Scientist: The target is a Crp/Fnr family transcriptional regulator: MNKQIWYIQQLDLFKGITKEKLEYIDSLFDMKEYIKREVIFEPGDKNKVFIVKTGIVEIYQLNYSGKKVIIERLLPGSFFGDLGTEGKSELFVEATTNSYVCGLNKDRFFLLISQYPDISAKLMKQLFDRLLQVEKRMSSIASDNVFQRFIKLLLSLGKTKSSGHMEISNQYTHEELSQMLGISRQTVSTIINQLEKKGLIQRKGKLIYFNPSILTSHAD

The starting nanobody, numbered sequentially along its chain, is: QVQLVESGGGLVQAGDSLRLSCAASGRTDSLAIMGWFRQAPGKERERVASILTFNGSTDYADSVKGRFTISRDNAKRTLYLQMNTLKPEDTAVYYCAAKDYRGEEYWGQGTQVTVSS

Structure prediction before any mutation:
């Protein structure tokens, strides 16, 4: 019996797929372990698709000063890579935690999605969700000041709890938040202190808590 | 590297509720999934409920859906199984289990749950 079946079947991408089909799908992948900060994909890489099996990876680029600008963090079940488009990617992908990542070349990726329509649909939804987030960030850059952008970032990182409050369960350093916003770490620290002083966010250990309705009302 | 210790089992009447706890210690920050399994005498071990550590998503066996609730307290490194409306068919040894990011499995010793009619 494949010892990873009960984990893989719980990932949204593979949910509802039978054990026999998962064994075949697994045979299409080349698995590799990446340690924290190891680069998985860099500019110029072509014709490979990756699916995060465990761990967290981040997509970033370097600005003109060489500072990392984080575009997105990807959770298990997410995919990334290149399908041989003519455009040149300027993106890096690296592991932020120790991670297992499944790789497949372009041909095996197309075989996967052609044979499993449910997987194709879920990957399409991921692309649309990711595009929506990019569109929201572009709109925010065009119209929002730094404070408003910070509040929108918190809303995007949070998960809604049964109480209606949002919680950010991943630990983000101030440097990491600065990389997500393209601002200085000091500015991040200043905004966090202001929000906490005003009671708009609360820290409980390493968790950040807030009421999204109240936080949004202060984003003028 | 990860130790799991179950508690909270016992004898209850049909219709009662019971809450199982699983204390996790060691390298728990590397766990990808945690769950509860059960094994009745003469039967194969079956998954009861599981929770993904990275987003809290849960899944349940059909036989317990709506009656059992899995939850996790990150601060206490504790996994819970709330079992409501217990039936004699729920009688089994209940095991806490986890997998790390490499796919290594960890198992507790089990706690007996007996539901009398």
């Amino acid at each position: 019996m494949n010892k990873q079946i009960w984990y893989i079947q719980q990932l949204d991408l593979f949910k509802g797929i039978t054990k026999e089909k998962l064994e075949y799908i697994d045979s299409l992948f080349d698995m590799k372990e990446y340690i924290k900060r190891e680069v998985i994909f860099e500019p110029g890489d072509k014709n490979k698709v990756f699916i995060v099996k465990t761990g967290i990876v981040e997509i970033y680029q370097l600005n003109y000063s060489g500072k990392k600008v984080i575009i997105e963090r990807l959770l298990p079940g997410s995919f990334f890579g290149d399908l041989g488009t003519e455009g040149k990617s300027e993106l890096f992908v690296e592991a932020t935690t120790n991670s297992y990542v499944c790789g497949l070349n372009k041909d095996r990726f197309f075989l996967l999605i052609s044979q499993y329509p449910d997987i194709s649909a879920k990957l399409m939804k991921q692309l649309f969700d990711r595009l929506l987030q990019v569109e929201k960030r572009m709109s925010s850059i065009a119209s929002d000041n730094v404070f408003q952008r910070f509040i929108k970032l918190l809303l995007s990182l949070g998960k809604t709890k049964s109480s209606g409050h949002m919680e950010i369960s991943n630990q983000y350093t101030h440097e990491e938040l600065s990389q997500m916003l393209g601002i200085s770490r000091q500015t991040v620290s200043t905004i966090i202190n202001q929000l906490e002083k005003k009671g708009l966010i609360q820290r409980k250990g390493k968790l950040i808590y807030f009421n999204p309705s109240i936080l949004t009302s202060h984003a003028d | 590297q990860v130790q799991l210790v179950e508690s909270g089992g016992g004898l209850v009447q049909a219709g009662d509720s019971l809450r199982l706890s699983c204390a996790a210690s060691g390298r728990t920050d590397s766990l990808a999934i945690m769950g509860w399994f059960r094994q009745a005498p003469g039967k194969e071990r079956e998954r009861v409920a599981s929770i993904l550590t990275f987003n809290g998503s849960t899944d349940y066996a059909d036989s317990v859906k709506g009656r059992f609730t899995i939850s996790r307290d990150n601060a206490k490194r504790t996994l819970y199984l709330q079992m409501n409306t217990l039936k004699p068919e729920d009688t089994a040894v209940y095991y806490c289990a986890a997998k790390d990011y490499r796919g290594e499995e960890y198992w507790g010793q089990g706690t007996q749950v007996t539901v009398s009619s």

Colleague: All structures and binding outcomes here are computed, not measured.

Scientist: The first mutant is A to Q at position 32 in CDR1, where alanine rests on target Y7. Should it bind worse than the starting design?

Colleague: Yes, it should bind worse, so the start remains the parent sequence. No reliable pose emerges, which leaves the cause unclear.

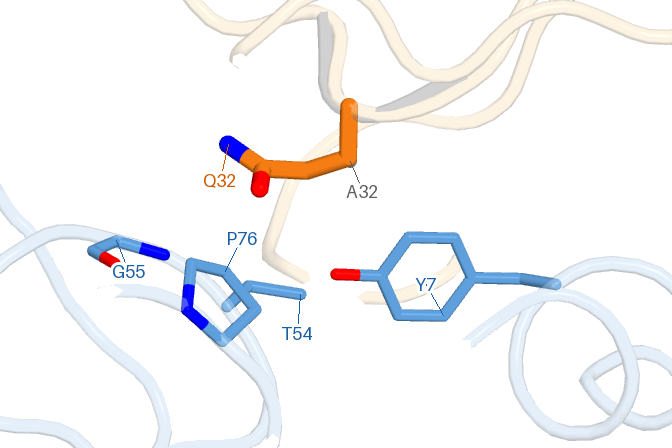
A to Q at position 32, overlaid on the parent's pose, with the old side chain gray, the new orange, and target Y7, T54, G55 and P76 blue. The close-ups each come from a single predicted structure, whose polar contacts are dashed; the discussion ignores those that don't recur across predictions.

Scientist: G35 in CDR1 only grazes target W6. Does G to A at position 35 make a tighter or a looser binder?

Colleague: Looser, by prediction. The mutant cannot be placed with confidence, but there may be little room for a side chain here.

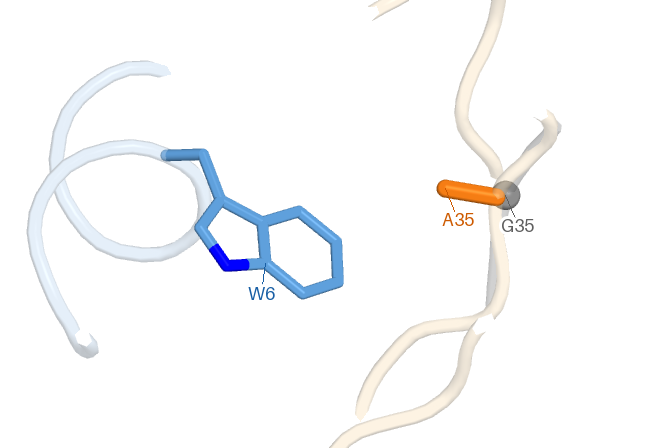
G to A at position 35, beside target W6.

Scientist: L52 in CDR2 lies against target Y7 and Q10. Does L to M at position 52 compromise recognition?

Colleague: Yes, predicted recognition suffers. The pose is uncertain; perhaps flexible methionine fits this helical surface less snugly than branched leucine.

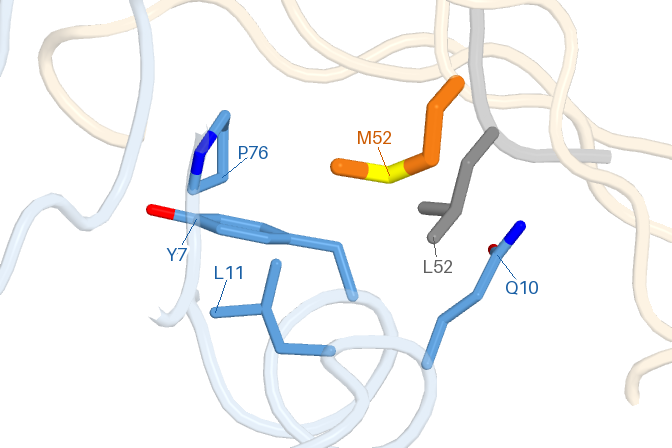
L to M at position 52, with target Y7, Q10, L11 and P76.

Scientist: S50 in CDR2 touches target W6 and hydrogen-bonds to Q10 through backbone and side chain. Is S to I at position 50 bad news?

Colleague: Yes, it is bad news for predicted binding. No dependable pose results, but isoleucine adds bulk and lacks the hydroxyl that probably helps hold target Q10.

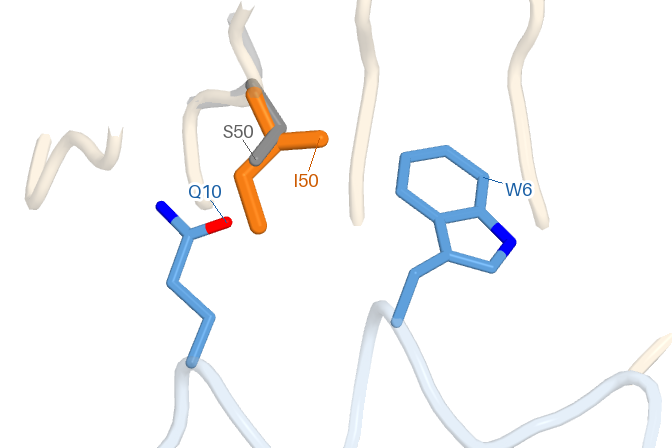
S to I at position 50, overlaid on the parent's pose, with target W6 and Q10.

Scientist: G103 in CDR3 makes no lasting target contact. Should G to L at position 103 bind worse than the parent sequence?

Colleague: No, it should bind better, and this mutant becomes the parent sequence. Leucine nestles against target Q4, Y7, K53 and T54, although binder Y101 stops packing against T54. Covering the ring and the nonpolar parts of those polar side chains probably outweighs that loss.

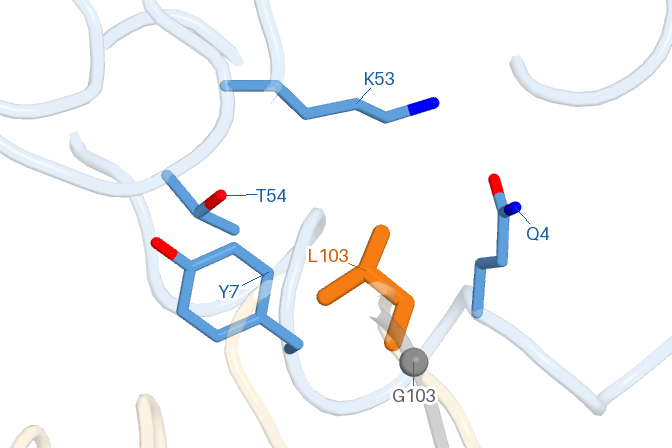
G to L at position 103, with target Q4, Y7, K53 and T54.

Scientist: S to A at position 50 trims the serine that meets target W6 and Q10. Is that tighter or looser than the new parent sequence?

Colleague: Far looser, the prediction says, with no trustworthy pose. Both larger and smaller replacements do worse, suggesting that serine's hydroxyl matters beyond its size.

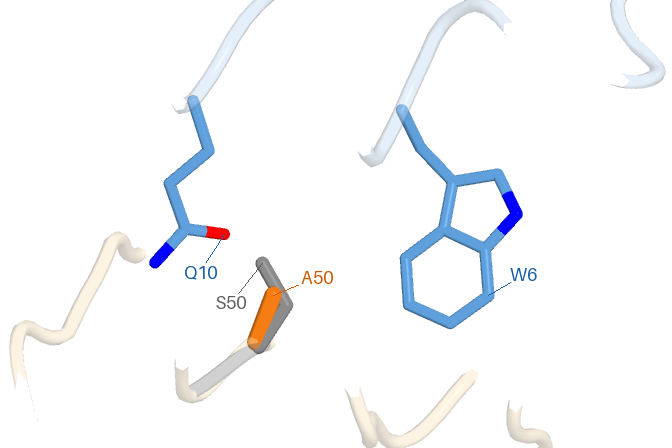
S to A at position 50, overlaid on the parent's pose, with target W6 and Q10.

Scientist: Y101 in CDR3 contacts target E33, N98 and S99, hydrogen-bonding to E33 and, through its backbone, to T54. Does Y to S at position 101 compromise recognition?

Colleague: Yes, predicted recognition drops sharply. The geometry is unresolved, but serine is presumably too short to replace the ring's packing or carry a hydroxyl to target E33.

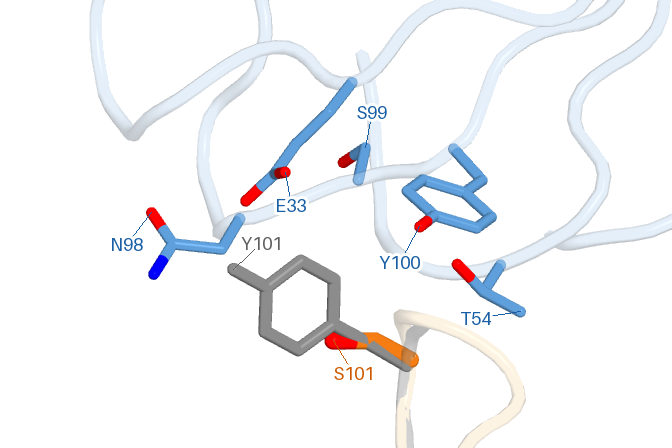
Y to S at position 101, overlaid on the parent's pose, with target E33, T54, N98, S99 and Y100.

Scientist: F54 in CDR2 sits against target loop residues L11, L75 and P76. Is F to L at position 54 bad news?

Colleague: Yes, binding is expected to weaken. Leucine keeps target P76 but trades L11 and L75 for G55 and I56, while binder L103 loses target K53. The broader phenyl ring seems to span this hydrophobic patch better.

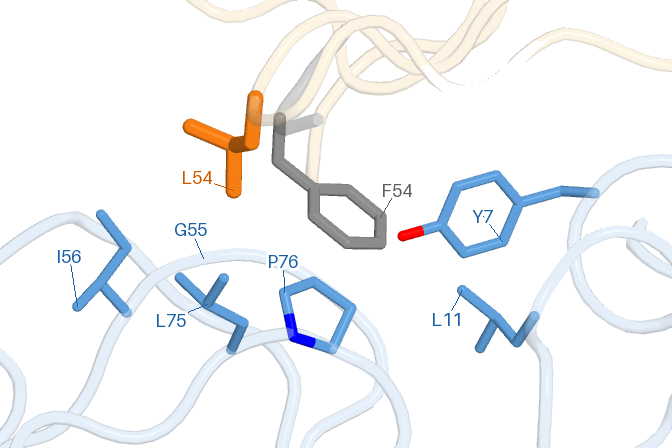
F to L at position 54, with target Y7, L11, G55, I56, L75 and P76.

Scientist: S57 in CDR2 makes a backbone hydrogen bond to target Q10. Should S to N at position 57 weaken binding?

Colleague: Yes, it should bind far worse, and no convincing pose appears. Asparagine could offer the same backbone bond, so the contacts do not explain this.

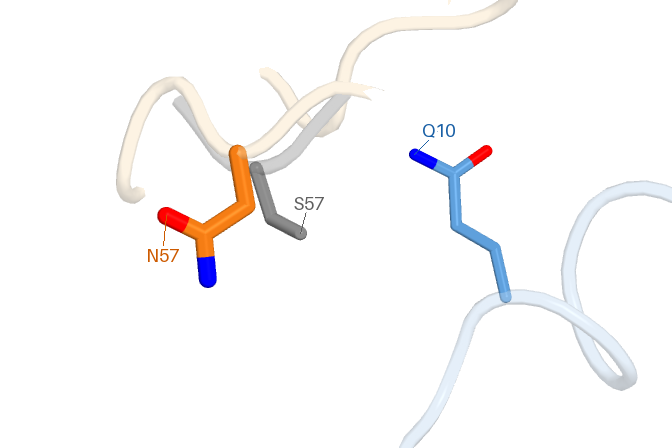
S to N at position 57, overlaid on the parent's pose, with target Q10.

Scientist: F to Y at position 54 adds a hydroxyl to the ring touching target L11, L75 and P76. Tighter or looser?

Colleague: Much looser, as modelled. Its placement is uncertain, but burying a hydroxyl among nonpolar residues may be costly. Together with the leucine mutant, this suggests a need for both ring shape and nonpolar character.

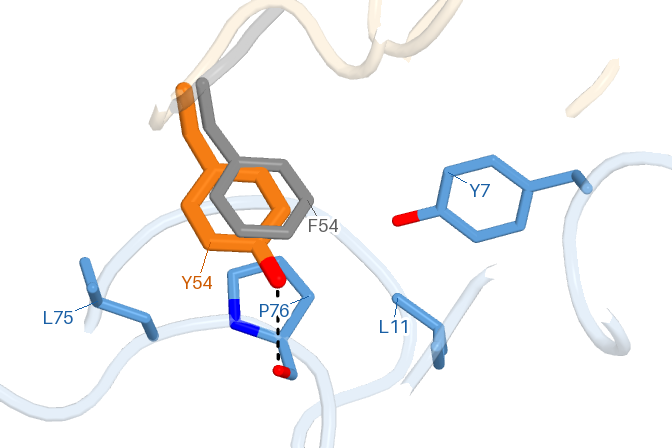
F to Y at position 54, with target Y7, L11, L75 and P76.

Scientist: E105 in CDR3 hydrogen-bonds to target W6. Does E to A at position 105 compromise recognition?

Colleague: Yes, the predicted loss is large. There is no reliable pose to inspect, but alanine's side chain cannot accept a hydrogen bond from the tryptophan ring, which may matter in this parent sequence.

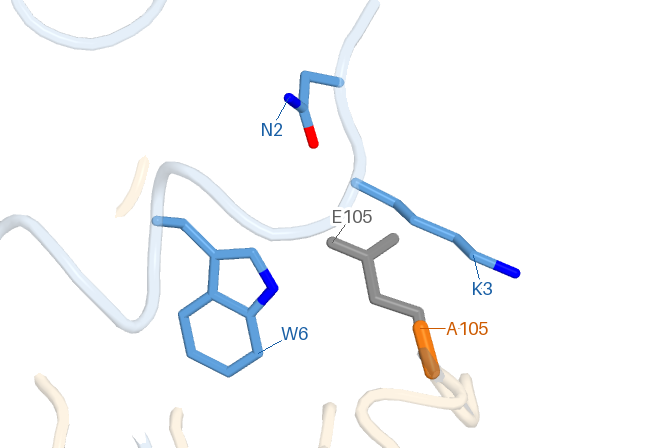
E to A at position 105, with target N2, K3 and W6.

Scientist: K99 in CDR3 hydrogen-bonds to the backbone of target K3 and leans on W6 and Y7. Is K to L at position 99 bad news?

Colleague: No, it is very good news: predicted binding is far better, and this becomes the parent sequence, retaining L103. Leucine keeps only the contact with target W6. Despite the lost hydrogen bond, it is probably cheaper to bury beside that ring than a charged lysine.

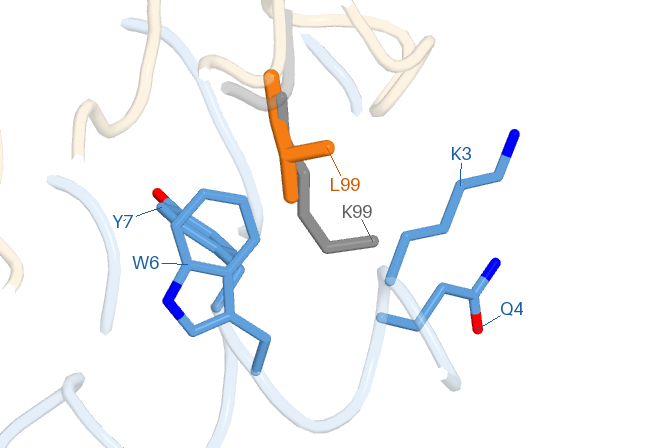
K to L at position 99, with target K3, Q4, W6 and Y7.

Scientist: I33 in CDR1 rests on target W6 and Y7. Should I to G at position 33 bind worse?

Colleague: No, it should bind about the same, and the parent sequence keeps isoleucine. Glycine hardly reaches target W6. Binder S50 loses its backbone bond to target Q10, and binder L52 and R102 lose target L11 and Y100, respectively. In possible compensation, binder A32 and L99 gain target T54 and Y7, and binder S57 adds a hydrogen bond to Q10.

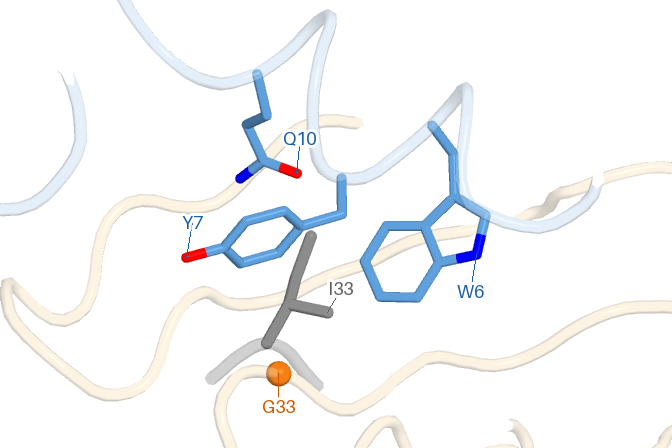
I to G at position 33, with target W6, Y7 and Q10.

Scientist: Binder A32 still touches target Y7. On this parent sequence, is A to Q at position 32 tighter or looser?

Colleague: Tighter, by prediction, so the substitution joins the parent sequence. Glutamine keeps target Y7, reaches T54 and hydrogen-bonds to the G55 backbone. Binder I33 gains target Q10, and binder F54 gains target Y7. The same substitution hurts the starting design, so the binder's L99 and L103 may together settle a pose in which the amide finds a partner.

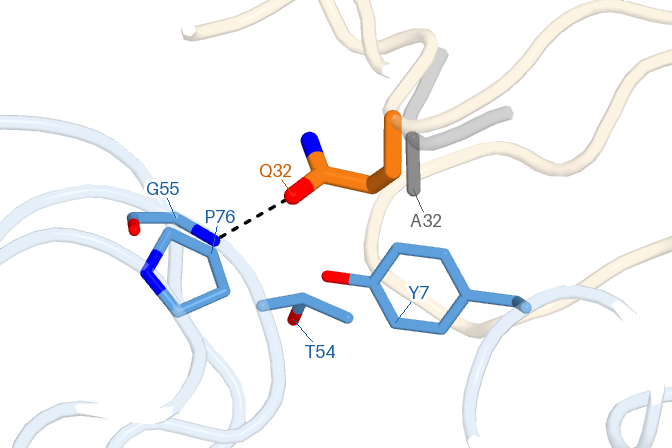
A to Q at position 32, with target Y7, T54, G55 and P76.

Scientist: Binder G35 just brushes target W6. Does G to T at position 35 compromise recognition?

Colleague: Yes, computed recognition declines. Threonine packs against target W6, but the binder's framework R47 and CDR2 S50 lose that ring, and S50 loses its backbone bond to target Q10. As with alanine, added bulk may disturb the neighbours' fit.

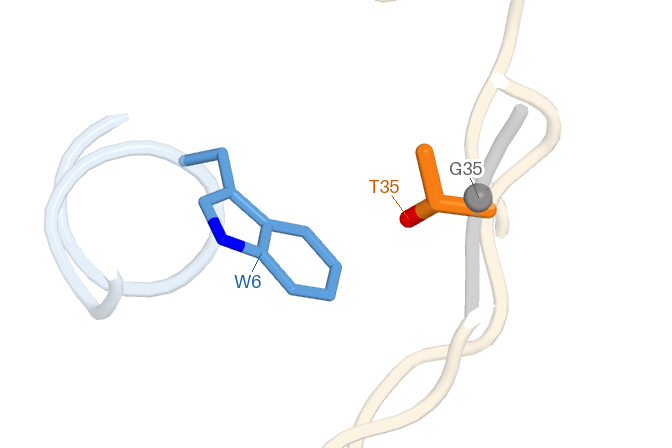
G to T at position 35, beside target W6.

Scientist: A98 in CDR3 scarcely meets target W6. Is A to W at position 98 bad news?

Colleague: Yes, predicted binding is worse, so alanine stays. Tryptophan finds no stable target contact, although binder Q32 gains a hydrogen bond to target Y7. The contacts leave the decline unexplained.

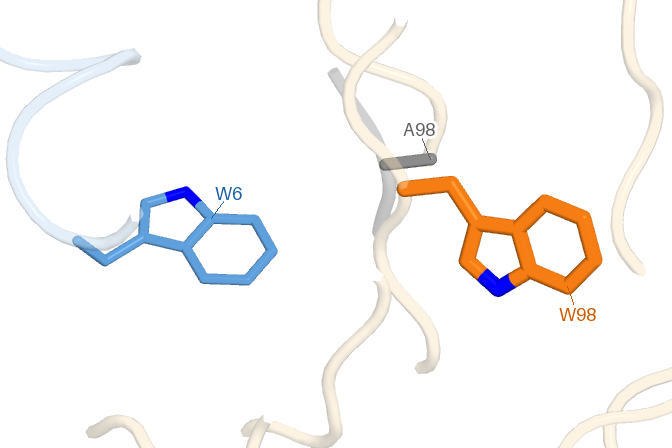
A to W at position 98, with target W6.

Scientist: Which design comes out best overall?

Colleague: It combines G to L at position 103, K to L at position 99 and A to Q at position 32. It has a confidently modelled interface and is predicted to bind far better than the start: QVQLVESGGGLVQAGDSLRLSCAASGRTDSLQIMGWFRQAPGKERERVASILTFNGSTDYADSVKGRFTISRDNAKRTLYLQMNTLKPEDTAVYYCAALDYRLEEYWGQGTQVTVSS

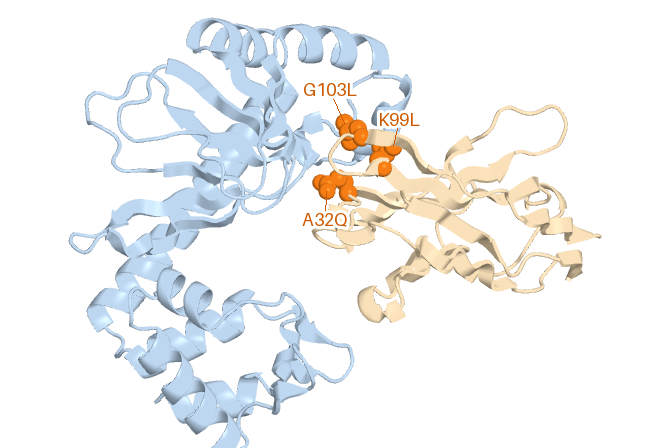
The final complex, with the target pale blue, the binder pale orange and the substituted side chains as orange spheres.

Scientist: What does this target want from a binder?

Colleague: The predictions favor nonpolar cover for the target helix bearing W6 and Y7, with leucines at binder positions 52, 99 and 103, while framework F37 and R47 also meet W6. Binder F54 suits the target's L11, L75 and P76 patch.

They also favor precise polar partners: binder S50 and S57 for target Q10, binder Y101 and a salt-bridging R102 for target E33, and binder E105 near target K3 and W6. Once the binder has L99 and L103, its Q32 adds a bond to the target's G55 backbone.

Binder position 33 tolerates glycine, but the predictions argue against enlarging G35 or A98, leaving lysine at 99, putting leucine or tyrosine at 54, or giving up the serines at 50 and 57, the ring at 101 or the carboxylate at 105.